Reading the interface between a minibinder and RhaR

The target is RhaR, a helix-turn-helix transcriptional activator from Bacteroidota, and the sequence here may be a single domain of it. The site is a largely helical surface bearing aromatic and aliphatic side chains, with charged residues at its margins. Every structure and outcome below comes from computation rather than from an experiment.

Target sequence: MEDFRKDIDIEDVAKGLNMSYSTFRKVFKAYTGFAPAQYLQEIRIQHAKELLTNTNLNIKEIAFESGFENPEYFFTAFKNKTGYTPIQYRNFTQGKISI

Starting binder, 79 residues: MGEREREREREREREEADRIADEIVARVFRRLRPPEGSTPENEFKVLLAMIKEEASLYKHPSLVFEAGRRKLEDIFRRQ

Predicted structure:
């Protein structure tokens, strides 16, 4: 049995589409560039980027608004995916604006 | 009385889910990278799965997903 985290929802979609999960995963990746679980993480990070750019929410708030369970995991995932800490990213995209 | 208030609350939730679903549908179409030889059937399946994943980020995932599914079905029906 595979891990039951977020992947359980996507497996239900594959079943409803009359596809094995293995086949669906290949098709999904061919059409999006990501495996289904990786896609979910990509959309979480993209949402965080938008919040960092367009709002003054603190990092903890952004983690929760982007669907992360805790700020520590968000920080690690964001840095791994983007190469920057959330604060560095904000400074780049907003950074010349004090306040 | 309580029944009418619950109906208004459900309607507000559906309206919000509908607005969110519009945004999700637009985003998943922008993110899709159909390969050569793609089919409308596979495009629909992948878009639906993408909508499911995005809907999971919201307070009422089932409402958002069902709204997005309906919008996607309408789009593919008109092809």

The binder lays its second helix across the site, while the preceding loop curls around the target's Tyr31. Each variant makes a replacement in the binder and is compared with the working design, the best so far, which is initially the starting sequence.

Q: Is P35R a predicted improvement or a regression in binding?

A: A regression. The loop's Pro35 rests against the target's Ala30 and Tyr31. Arginine hydrogen-bonds to the Ala30 backbone, but both it and the neighbouring Pro34 lose touch with Tyr31. Proline's rigidity probably helps shape the loop.

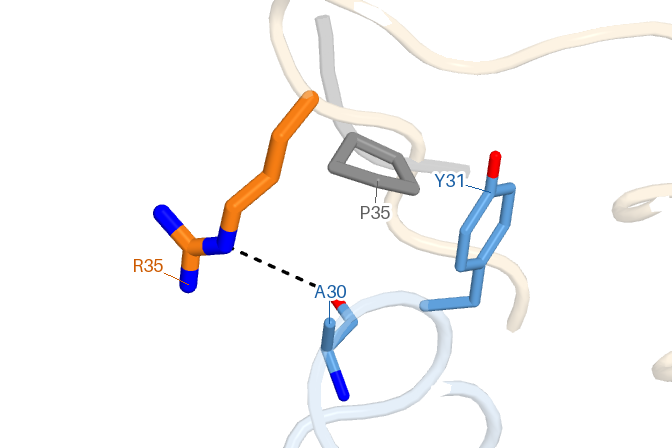
P35R beside the target's Ala30 and Tyr31, with the old side chain gray, the new one orange and target residues blue. These views use one predicted model apiece and draw its polar contacts as dashes; the text goes by what most predictions agree on, which may be fewer bonds.

Q: Would K45R make a stronger or a weaker candidate?

A: Neither; predicted binding seems equivalent. Lys45, on the second helix, lies against the target's Leu17 and Met19. Arginine, also long and positive, keeps both and reaches Gly16, while the binder's Glu53 slips off the target's Ile10. Lysine stays.

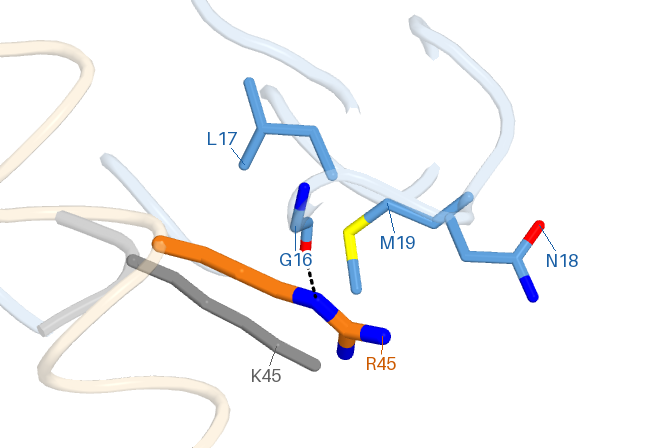
K45R with the target's Gly16, Leu17, Asn18 and Met19.

Q: How does E43D alter the way the binder recognises the target?

A: Predicted recognition worsens sharply, and no reliable bound arrangement emerges. Glu43, on the second helix, touches the target's Tyr31. Aspartate keeps the charge but is shorter and less suited to helices, either of which could matter.

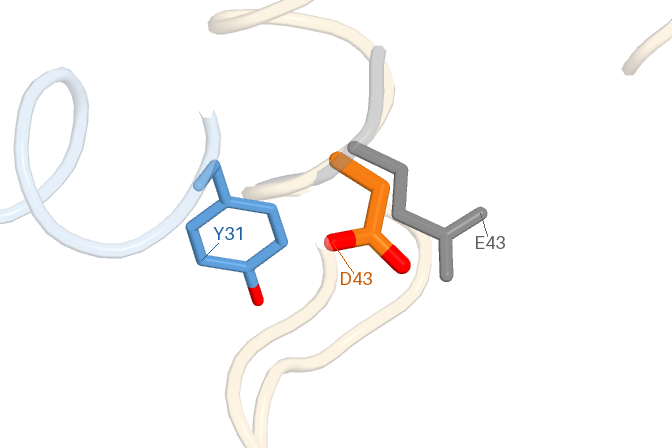
E43D laid onto the earlier design's pose, near the target's Tyr31.

Q: In modelled binding, is N42G a step forward or back?

A: A step back. Asn42, early in the second helix, meets the target's Val27 and Tyr31, whereas glycine only grazes Tyr31. The binder also loses Thr39's backbone hydrogen bond to Tyr31 and Lys45's contact with Met19, suggesting that asparagine helps seat this region.

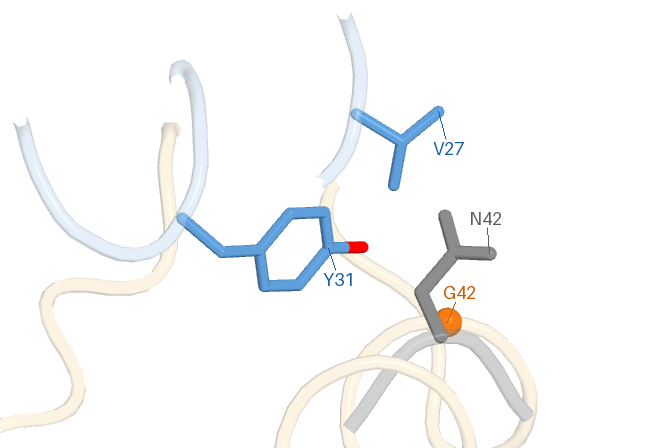
N42G with the target's Val27 and Tyr31.

Q: Is K45P expected to bind more strongly or more weakly?

A: More weakly, it seems. Proline retains the target's Leu17 but gives up Met19. It also lacks the backbone NH used in helical hydrogen bonding, so it may distort the helix.

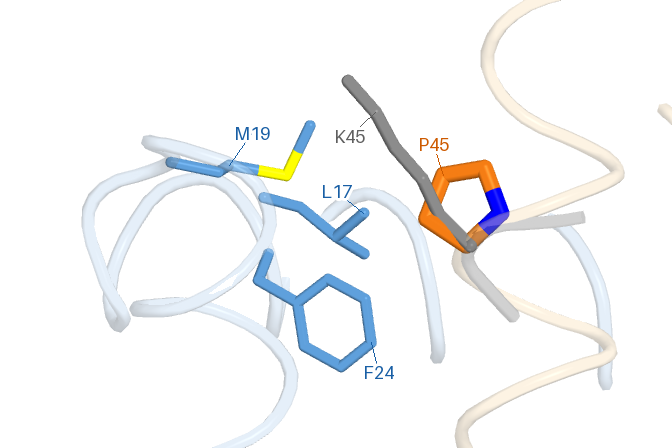
K45P with the target's Leu17, Met19 and Phe24.

Q: What does M50I do to predicted recognition?

A: Recognition becomes far worse, with no dependable placement of the binder. Met50, midway along the second helix, nestles among the target's Phe28, Thr32 and Tyr39. Isoleucine is also hydrophobic, but it branches near the backbone and may not fit where flexible methionine does.

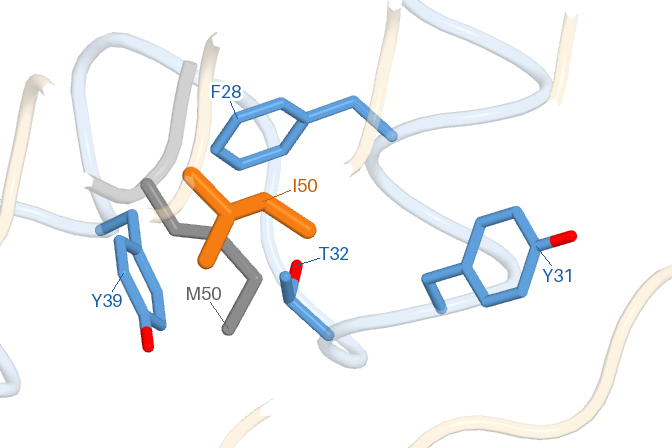
M50I with the target's Phe28, Tyr31, Thr32 and Tyr39.

Q: Is S38Q a predicted gain or loss for binding?

A: A loss. Serine and glutamine both touch the target's Tyr31 from the loop. With glutamine, the binder's Glu43 leaves that ring and Lys52 picks up the target's Ile8. The larger side chain may shift the fit, though the contacts offer no clear cause.

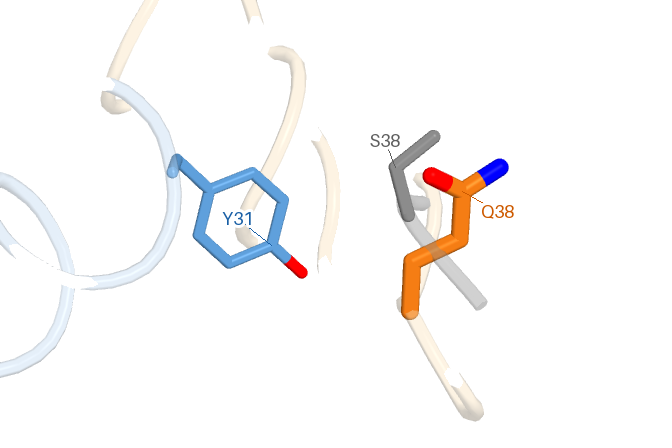
S38Q beside the target's Tyr31.

Q: Would R31P be a stronger or a weaker candidate?

A: Much weaker by prediction, and the complex cannot be placed with confidence. Arg31, on the first helix, leans on the target's Tyr39 and hydrogen-bonds to it. Proline cannot donate that bond and probably disturbs the helix leading into the loop.

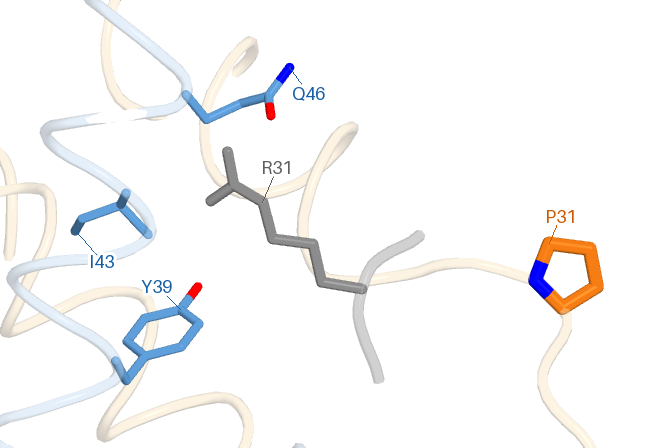
R31P laid onto the earlier design's pose, with the target's Tyr39, Ile43 and Gln46.

Q: How does K52D change recognition in the model?

A: Recognition worsens greatly, leaving no trustworthy bound structure. Lys52, on the second helix, lies against the target's Asp9 and Val13. Aspartate would bring a negative charge near Asp9 and offer little nonpolar surface to Val13, a plausible double penalty.

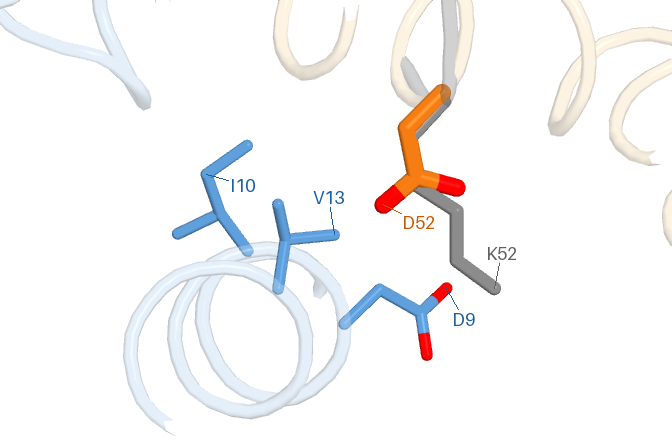
K52D laid onto the earlier design's pose, with the target's Asp9, Ile10 and Val13.

Q: For predicted binding, is L57Y an improvement or a regression?

A: A regression. Leu57, late in the second helix, contacts the target's Ile43 and Arg44. Tyrosine keeps Ile43, adds Leu40 and His47 and hydrogen-bonds to Arg44, but the binder's Glu53 loses the target's Tyr39. The bulky ring may win its contacts at the expense of the neighbouring fit.

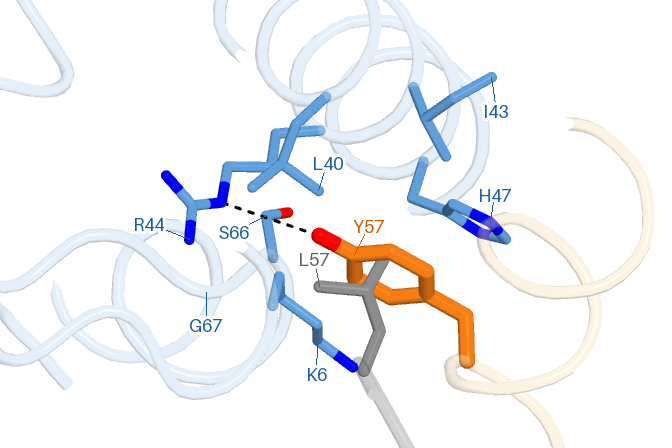
L57Y with target residues including Leu40, Ile43, Arg44 and His47.

Q: Does K45S strengthen or weaken the candidate?

A: Neither; it is predicted to perform on par, and lysine stays. Serine keeps the target's Leu17 and loses Met19, just as proline does. Proline's penalty therefore probably comes from its backbone, and neither length nor charge seems essential here.

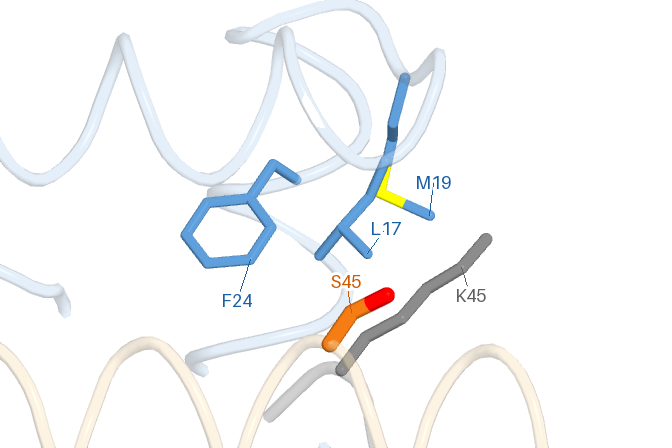
K45S with the target's Leu17, Met19 and Phe24.

Q: How does N42F affect modelled recognition?

A: Recognition falls steeply. Phenylalanine keeps the target's Tyr31 but trades Val27 for Leu17 and Met19. The binder's Val46 also loses Val27, Lys45 loses Met19, and Thr39's backbone bond to Tyr31 disappears. Since glycine also fares poorly, this position seems to suit a modest side chain like asparagine.

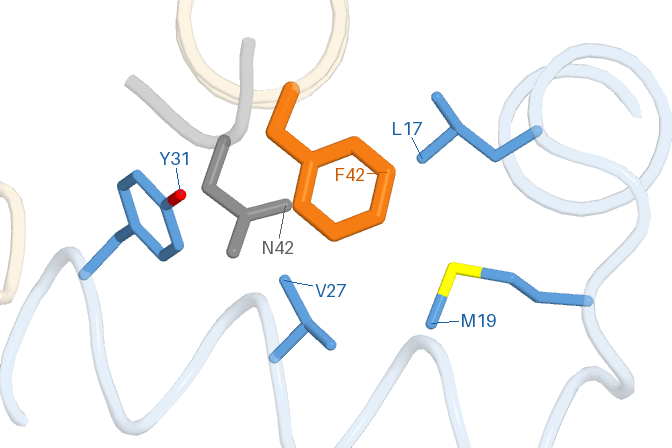
N42F with the target's Leu17, Met19, Val27 and Tyr31.

Q: Is K52L a computed improvement or a regression in binding?

A: An improvement, and it becomes the working design. Leucine keeps the target's Val13 and exchanges Asp9 for Ile8, which the binder's Ser56 now touches too. Together with the aspartate result, this suggests that nonpolar surface serves better here than either charge.

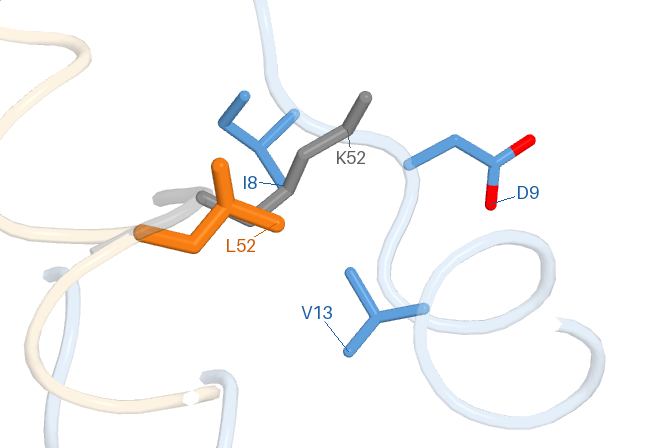
K52L with the target's Ile8, Asp9 and Val13.

Q: Would adding L32V give a stronger or a weaker candidate?

A: Stronger, the prediction suggests, so valine is carried forward with Leu52. Both leucine and valine touch the target's Tyr31 from the start of the loop, and the binder's Glu43 now loses that contact. The contacts do not explain the gain, though a smaller side chain may let the loop settle better.

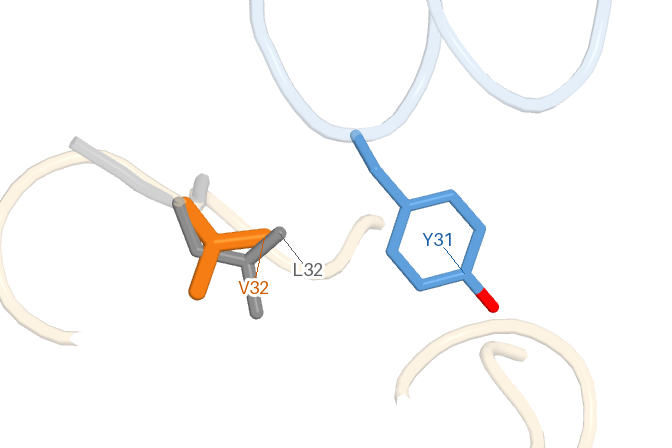
L32V beside the target's Tyr31.

Q: How does R31K alter predicted recognition?

A: Recognition is essentially unchanged, and arginine stays. In the working design, the binder's Arg31 only brushes the target's Tyr31, Tyr39 and Ile43, while lysine rests on Tyr39. Unlike proline, either long, positive residue suits a helix, which may be why they are interchangeable.

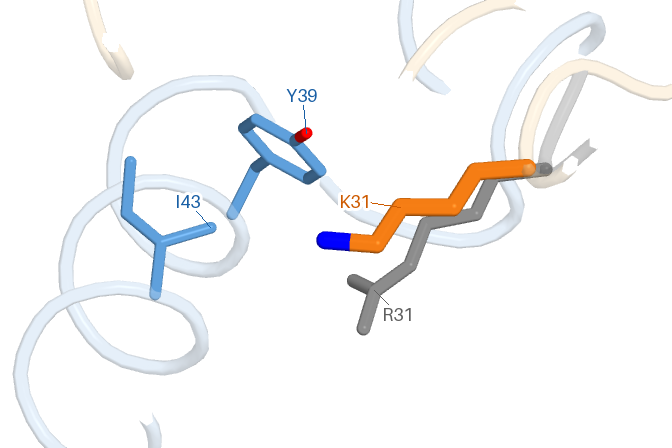
R31K with the target's Tyr39 and Ile43.

Q: Does V32F advance or set back modelled binding?

A: It sets it back. Phenylalanine touches the target's Tyr31 as valine does, and the binder's Glu43 regains its contact with that ring. Valine outperforms both larger residues here, so compactness seems to count for more than the restored contact.

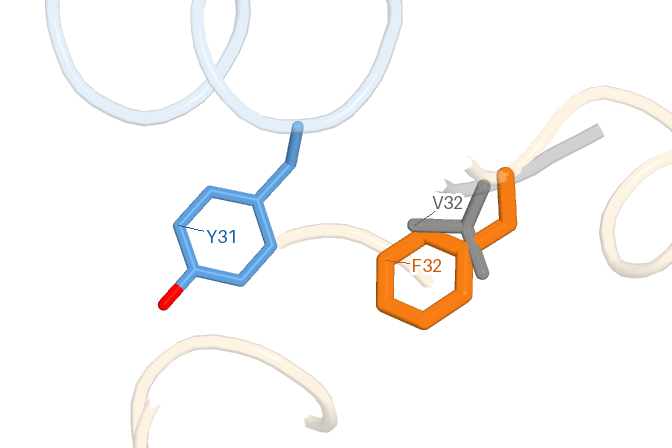
V32F beside the target's Tyr31.

Q: Is E53L expected to make a stronger or a weaker binder?

A: Stronger, it seems, and the replacement is kept. Glu53, on the second helix, lies against the target's Tyr39 and Leu40 and hydrogen-bonds to the Leu40 backbone. Leucine gives up the bond, keeps both neighbours and adds Ile8 and Phe28. Filling this hydrophobic hollow without burying a charge probably outweighs the lost bond.

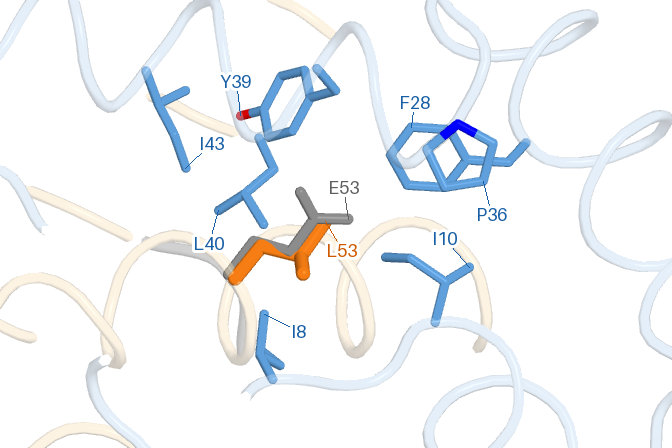
E53L with target residues including Ile8, Phe28, Tyr39 and Leu40.

The best design overall carries L32V/K52L/E53L. Its predicted binding is far better than the starting design's, and its interface is modelled with confidence.

Final binder: MGEREREREREREREEADRIADEIVARVFRRVRPPEGSTPENEFKVLLAMILLEASLYKHPSLVFEAGRRKLEDIFRRQ

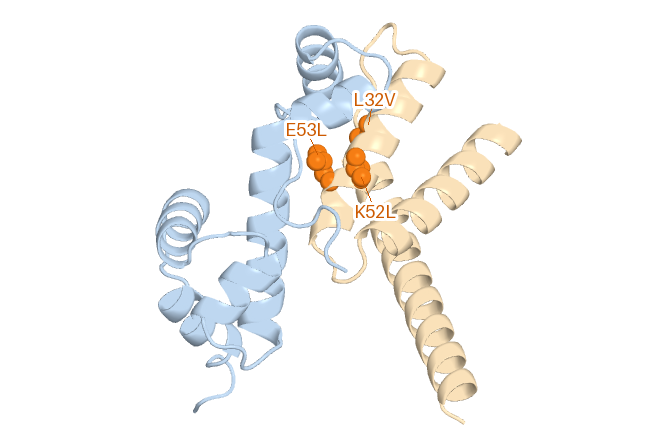
The whole final complex, with the target pale blue, the binder pale orange and the side chains that differ from the start as orange spheres.

The predictions favor a binder helix that presents a hydrophobic face to this target. Val46, Ala49 and Met50 cover the area around the target's Phe28, with flexible methionine preferred to isoleucine at 50. Leucine at 52 meets the target's Phe4 and Val13, and leucine at 53 sits among Ile8, Phe28, Tyr39 and Leu40. At 57, near the target's Ile43 and Arg44, leucine is preferred to tyrosine.

They also favor a compact loop around the target's Tyr31, with backbone hydrogen bonds from the binder's Arg33 and Thr39. Valine at 32, proline at 35 and serine at 38 suit this loop, supported by Asn42 and Glu43 on the helix. Binder position 31 accepts arginine or lysine, and 45 accepts lysine, arginine or serine. The choices predicted to hurt include proline at helical positions 31 and 45, aspartate at 43 or 52, glycine at 42, and aromatic bulk at 32, 42 or 57, even when it brings new contacts.